Antibody recognition of an arginine-bearing loop in a DUF4440 protein

An arginine, set in a loop beside a patch of valines and isoleucine, marked this site on a DUF4440 domain-containing protein from Staphylococcaceae. The binder was an antibody Fv. Every structure and binding effect described here was computed, not measured.

Target sequence: MIDYEWQHLKPSNRKNKDKVLDILHPNFKEFGKSGKVFYKSDIKNMALNCDDFTINNFEVYELAEHARLCTYELVNNTRGVISNRSSVWQFYDGDWALLFHQGTEKY

Starting antibody: VH: QVQLVQSGGGVVQPGRSLKLSCLASGYDVDLLFLNWVKQRPGRGLEWIGRIVFYINIKHYNQDFKDRFTISRDKSKNTLYLQMNSLRPEDTAVYYCARLHDSRLLDWGQGTLVTVSS VL: DIQMTQSPSTLSASVGDRVTITCKASENIDDYLSWYQQKPGKAPKLLIYGASNLETGVPSRFSGSGSGTDFTLTISSLQPDDFATYYCGQEYGLLITFGQGTKVEVK

Here is the predicted structure of the unmutated complex.
């Protein structure tokens, strides 16, 4: 699962937005840091930052045969911020797709 | 309020080494992104590098990485700058500073290093 | 590396004057630009971050503007405490760079 999580965090994939969109579930939803809600259609229409990240304390929980919860710390080396992250992944149309993502700044 | 208290400066001869210290307090030090900044007399500011305190990730300005090493001691909440093969142009005030959310928010008081024969 | 060019290098002004300092980046840095004030024998002090956000405790006579490559610090009515050297710094990427400074001195 960590390799799937990297697919939407890698600077190279974030620069090529099609690669990020390919891993998003059609019903993708994100609660942003500001409290704003983002859907897949919003991601299609925005520029993604290409910040340098480190993943720390990555854990996977099997919720069901076709559902996983990932939790981790995300170190944003570019901005000087550490956040707690959660992702819900669903096996969809032959592969794992990111259904939900939320980040909260660690303090 | 993050507080950064510096020590370890002085006068040294060219070719010698010196280690600067920066003690961090007033916040969870493990979450800090701590930087070193150089200021030569009558000149501007020059970024040396940074460390992510708890996971020891480092980034350097290429101009400094050959002679200067950033390190930390988690048990003492202390950031270090090891300066080797010192030259007269290394004469400067050295600051430690905290990067938070794209800005250098908290600064130490500065440490004077004088390199002279 | 992203180079930051400030102007003027030195500025003579009287109390009550409107003071404007400019900073130009060699490439686009969006709004990742900070302004610092430094008095002799003291550490720099953050005034403005994100090009236009006033840091807590900084007087409202300070303001910042700009995005991309061209940025401005303005002091609406210069006070005796404002005679100092001012630096811009960019935090767009991992590497931080500063302008060469602008000394604001008594006319």

Numbering runs sequentially along each chain. Antibody residues are labelled heavy or light, and all others belong to the target. Initially, heavy L99, D101 and S102 and light Y32, E91 and Y92 surrounded that arginine, target R79, while heavy F33 lay across V75, N76, G80, V81 and I82 of the target. Each mutant was built from and compared with the running best, at first the starting antibody.

The heavy L31P/H59K/D101N substitutions reduced predicted affinity. Heavy K59 gained a salt bridge to D52 and heavy N101 kept its backbone hydrogen bond with R79, but heavy P31 no longer reached K106 and heavy I55 left V75. The lost packing may have outweighed the new charge pair.

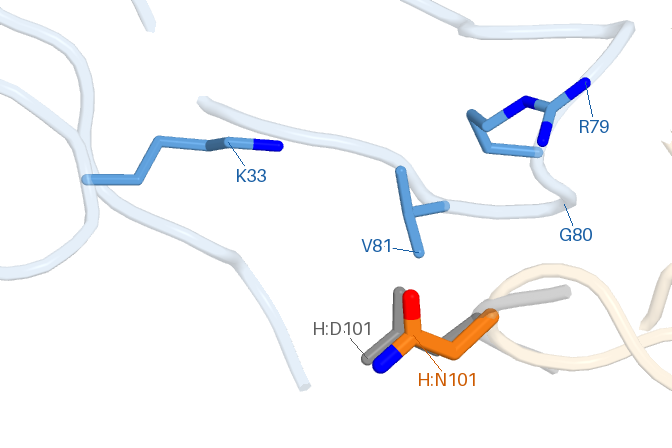
Heavy D101N near target K33, R79, G80 and V81, with the old side chain gray, the new one orange and target residues blue. In every panel, a dashed line is a polar contact in that particular model; the text follows the consensus of the predictions, so the two can differ.

Following heavy F33W/S102Q and light E91S, the antibody was expected to bind less tightly. The tryptophan reached N77 but gave up N76, V81 and I82, suggesting that its larger ring fitted the patch poorly. Heavy Q102 kept its bonds to R79, whereas light S91 lost the one glutamate had made.

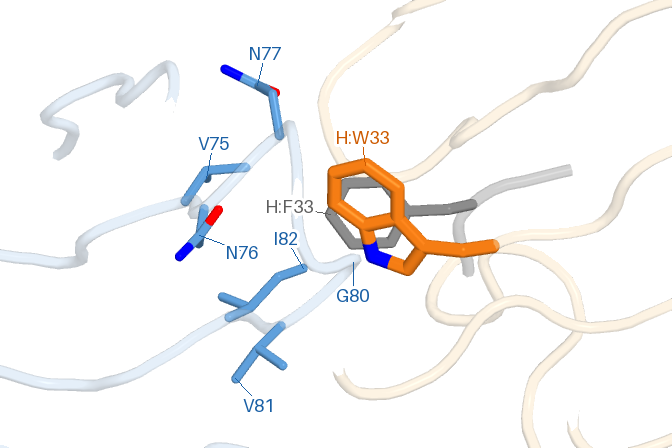
Heavy F33W with target V75, N76, N77, G80, V81 and I82.

Once heavy Y27D/F33R/I57D were made, the modelled interaction was severely undermined, and the antibody could not be placed reliably. The original residues had grazed Y107, covered the hydrophobic patch and rested on T54, respectively. Charged replacements plausibly suited these surfaces badly.

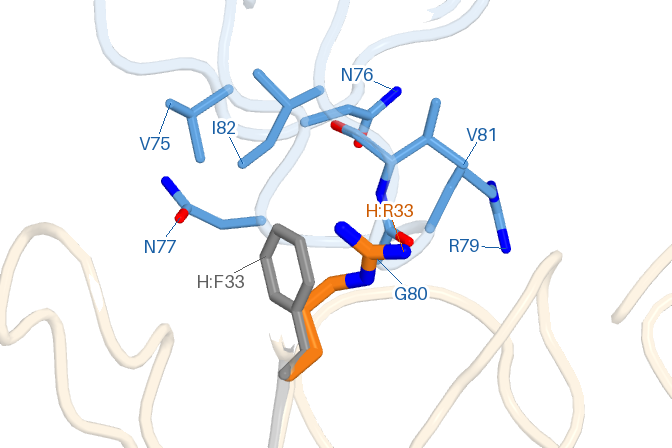
Heavy F33R, laid onto the earlier design's pose, near target V75, V81 and I82.

For heavy L99H/S102R with light Y32V, predicted affinity worsened sharply. Heavy H99 lost G80, light V32 fell away from R79, and heavy R102 brought a positive charge close to it. Light E91 and Y92 also lost their backbone hydrogen bonds to R79, so the arginine's enclosure appeared to have loosened.

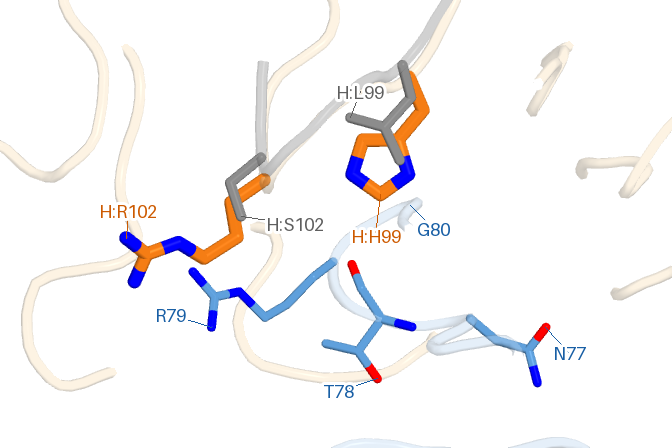
Heavy L99H/S102R beside target N77, T78, R79 and G80.

If heavy R50S/V52Q/S102D were made, binding would probably be compromised, the model indicated. Heavy D102 formed a salt bridge with R79, but heavy Q52 only grazed V75, where valine had packed, and heavy S50 lost a faint contact with N77. An exposed ion pair must compete with water and may repay little.

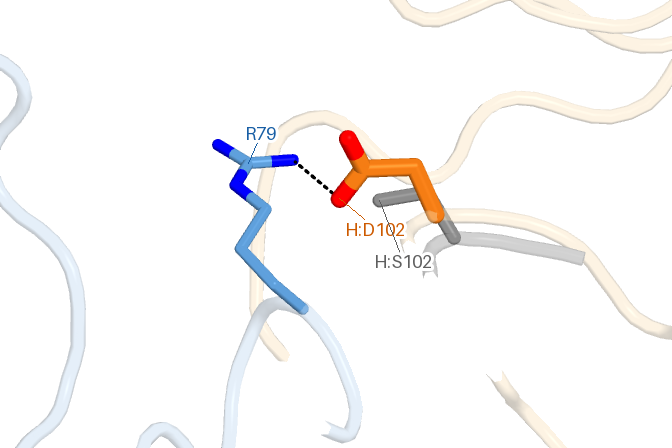
Heavy S102D beside target R79.

By the model's account, heavy L31Y/Y54E/I55V likely diminished binding. Heavy Y31 kept the leucine's partners, but the shorter heavy V55 lost V75. Heavy E54 gave up packing on I82 and hydrogen bonds to N56 and E73, and probably repelled that nearby glutamate.

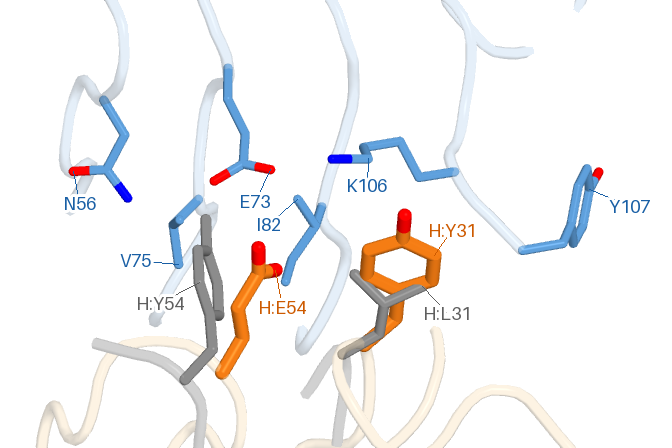
Heavy L31Y/Y54E with target N56, E73, I82, K106 and Y107.

The heavy L99S and light G93H substitutions greatly reduced predicted affinity, leaving no dependable model of the complex. The leucine had covered R79 and G80, and the glycine had skirted T78. Lost nonpolar cover or crowding by histidine could each have been responsible.

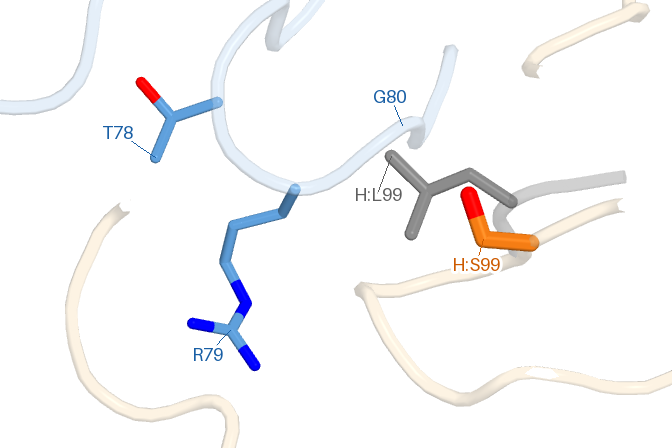
Heavy L99S near target T78, R79 and G80.

Following heavy Y54I/H100Y, the antibody was predicted to bind more tightly, and this mutant became the running best. Heavy I54 surrendered the hydrogen bonds to N56 and E73 and made only glancing contacts. Heavy Y100, however, packed against and hydrogen-bonded to E105, which histidine had merely brushed, making it the likelier source of the gain.

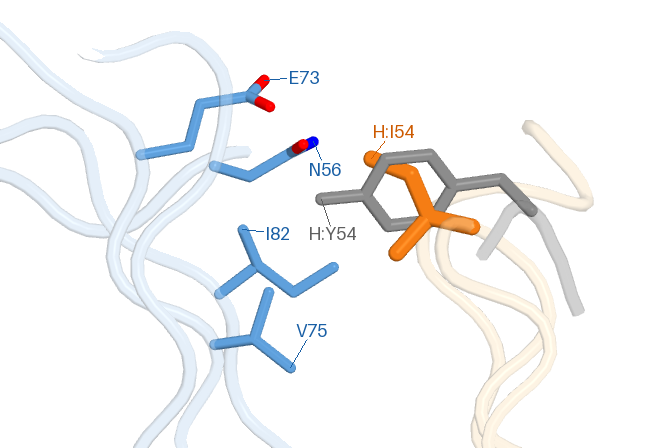
Heavy Y54I with target N56, E73, V75 and I82.

Once heavy D30E/Y100W and light L94Y were made, the computed interaction was badly weakened. Tryptophan lacks the tyrosine hydroxyl, and the bond to E105 disappeared. Light Y94 lost the leucine's close fit against D52, N77 and T78, while heavy E30 stayed marginal to I82.

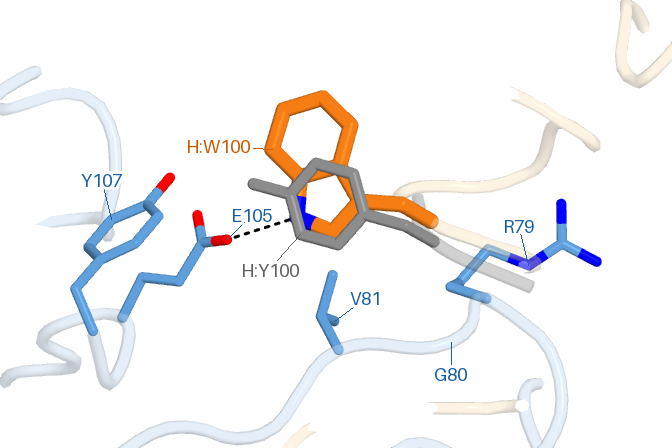
Heavy Y100W near target R79, V81, E105 and Y107.

With heavy Y27A/D30N/R50F, predicted affinity worsened. All three positions had touched the target only lightly. Light Y32 gained contacts with D51 and T78, while heavy H59 lost N77 and light L94 lost T78. These indirect shifts offered no clear explanation.

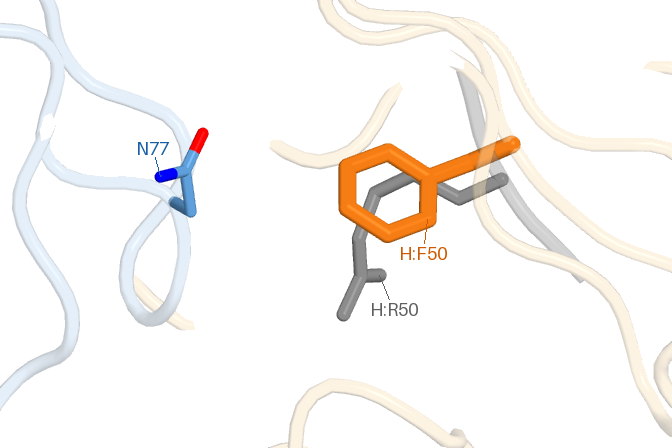
Heavy R50F beside target N77.

Were heavy I54L/I57K and light G93T introduced, the model suggested, binding would probably improve, and all three were carried forward. Heavy L54 settled onto I82, which its branched isomer had only grazed. The long, positive heavy K57 formed a salt bridge with D52 and a hydrogen bond to T54. Light T93 remained peripheral to T78, so the heavy substitutions seemed more important.

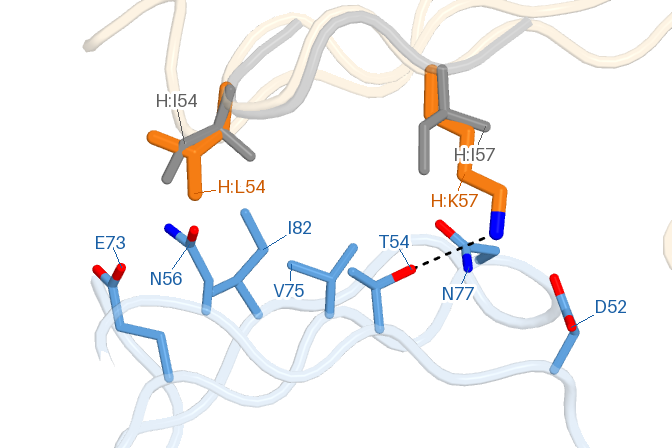
Heavy I54L/I57K with target D52, T54, N56, E73 and I82.

According to the model, heavy S102A with light T93D/I96V likely enhanced binding, giving a new running best. Heavy A102 kept the backbone bond and added packing on R79, while neither light substitution made steady contact. Heavy D101 gained a salt bridge to R79 and light Y32 a hydrogen bond to D51. These gains apparently outweighed the loss of heavy K57's bond to T54 and of light Y32's packing and light E91's bond at R79.

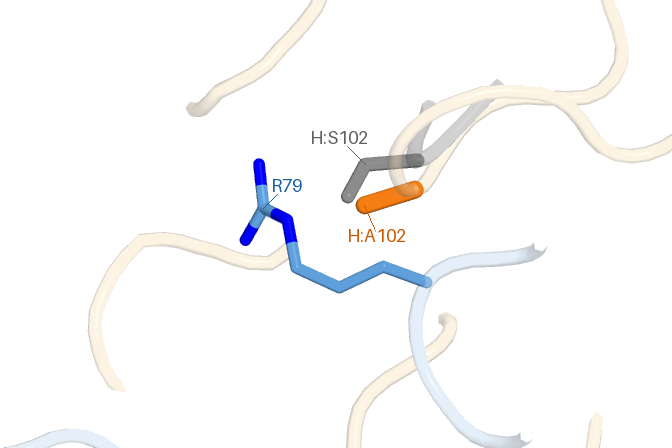
Heavy S102A beside target R79.

The heavy L54R/Y100H and light V96I substitutions sharply reduced predicted affinity. Heavy R54 paired with E73 but also approached the like-charged K106. Heavy H100 still bonded to E105, without tyrosine's packing on it and V81. Light I96 stayed off the target, yet heavy D101 switched its salt bridge from R79 to target K33, and light Y32 left D51.

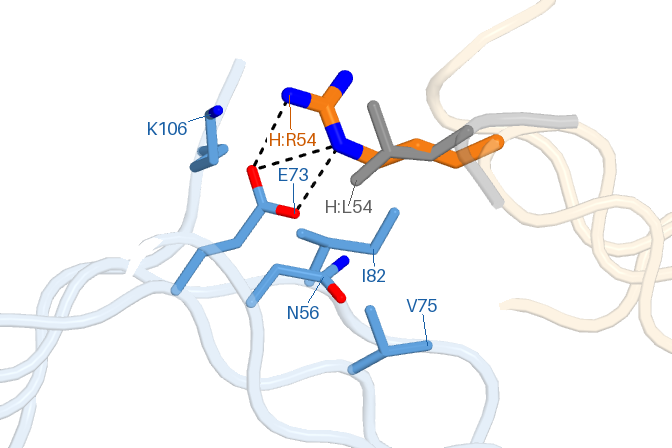
Heavy L54R with target N56, E73, V75, I82 and K106.

Following heavy Y27F/F33V and light Y32F, the antibody was expected to bind far less tightly. Heavy F27 still met Y107, but the small heavy V33 retained only G80, probably leaving the hydrophobic patch uncovered. Light F32, lacking a hydroxyl, packed on R79 but lost the hydrogen bonds to it and D51.

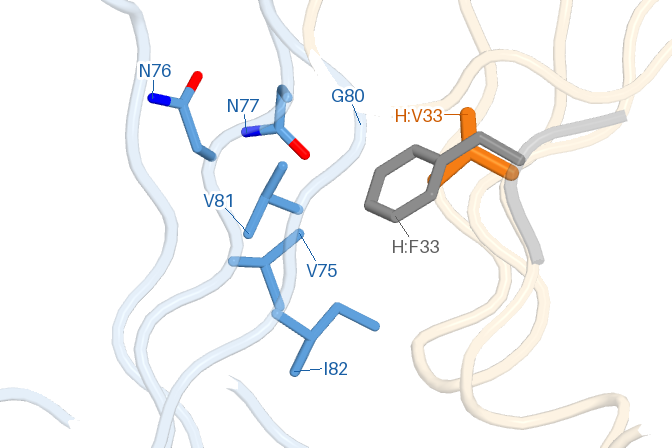
Heavy F33V with target V75, G80, V81 and I82.

Once heavy D101E and light L94F were made, the modelled interaction was undermined. The longer glutamate bridged both R79 and target K33 but came close to the acidic E105. Light F94 kept only D52 of the leucine's partners, echoing the poor fit of tyrosine there.

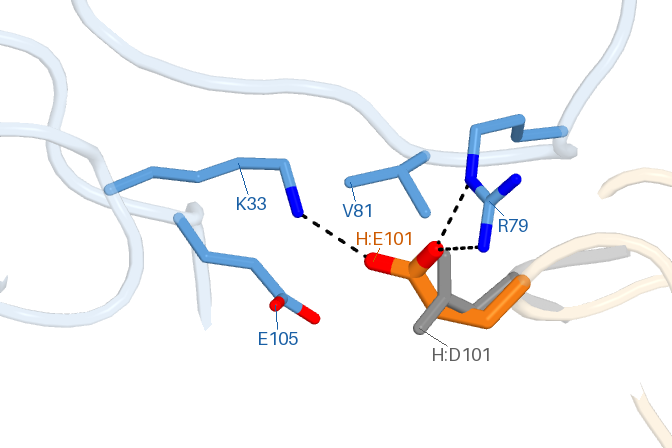
Heavy D101E with target K33, R79, V81 and E105.

For heavy L31Y/Y100M/A102Y, predicted affinity fell steeply. Heavy Y31 lost I82, and heavy M100 kept V81 but abandoned E105. The bulky heavy Y102 reached T78 and bonded to D51, perhaps displacing light Y32, whose own bond there vanished. Heavy K57 also lost its salt bridge.

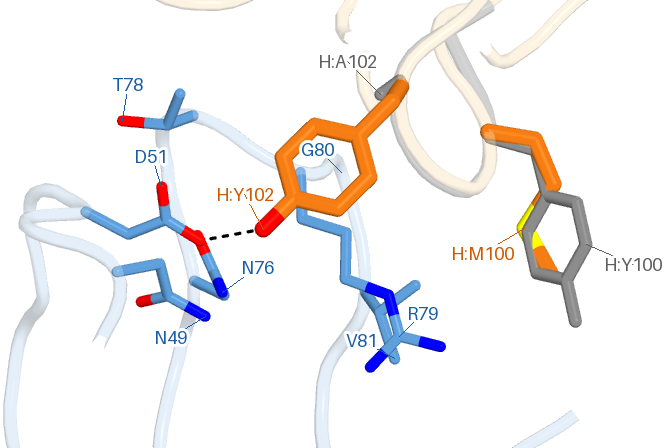
Heavy A102Y/Y100M near target D51, T78, R79 and V81.

If heavy Y100H and light L94I were made, computed binding would probably suffer. Light I94 preserved the leucine's partners, whereas heavy H100 again bonded to E105 without packing on it or V81. The links from heavy D101's side chain to R79 and from light Y32 to D51 also broke. The smaller ring was the likelier cause, though it was never tested alone.

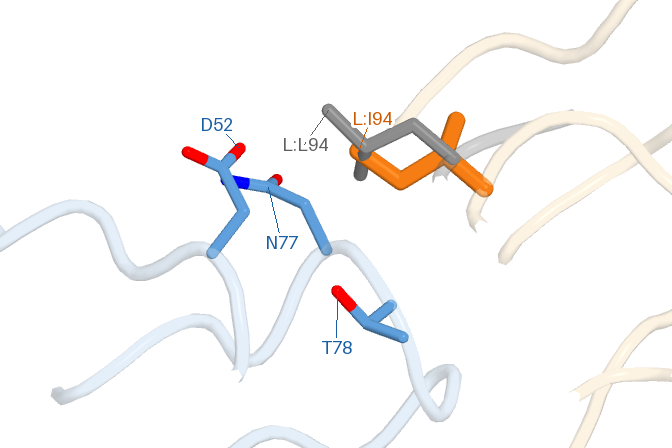
Light L94I with target D52, N77 and T78.

The best design overall carried heavy Y54L/I57K/H100Y/S102A and light G93D/I96V. It was predicted to bind far better than the starting antibody, with a confidently modelled interface.

Final antibody: VH: QVQLVQSGGGVVQPGRSLKLSCLASGYDVDLLFLNWVKQRPGRGLEWIGRIVFLINKKHYNQDFKDRFTISRDKSKNTLYLQMNSLRPEDTAVYYCARLYDARLLDWGQGTLVTVSS VL: DIQMTQSPSTLSASVGDRVTITCKASENIDDYLSWYQQKPGKAPKLLIYGASNLETGVPSRFSGSGSGTDFTLTISSLQPDDFATYYCGQEYDLLVTFGQGTKVEVK

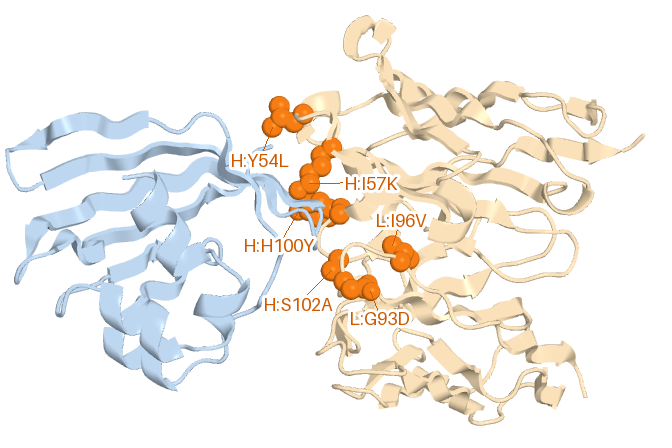
The final complex, with the target pale blue, the antibody pale orange and side chains differing from the start as orange spheres.

Because substitutions always came in groups, individual preferences remained inferences. Around target R79, the predictions favored leucine at heavy 99, a short acid at heavy 101, a small residue at heavy 102 and tyrosine at light 32, whose hydroxyl also served D51. The V75, V81 and I82 patch was best covered by phenylalanine at heavy 33, flanked by leucines at heavy 31 and 54. Tyrosine at heavy 100 offered E105 both packing and a hydrogen bond, while lysine at heavy 57 and leucine at light 94 suited the surface around D52.

The predictions disfavored resizing or charging heavy 33, polar residues at heavy 99, aromatic rings at light 94, and like charges beside target R79, E73, E105 or K106. Added salt bridges did not rescue mutants that gave up close packing.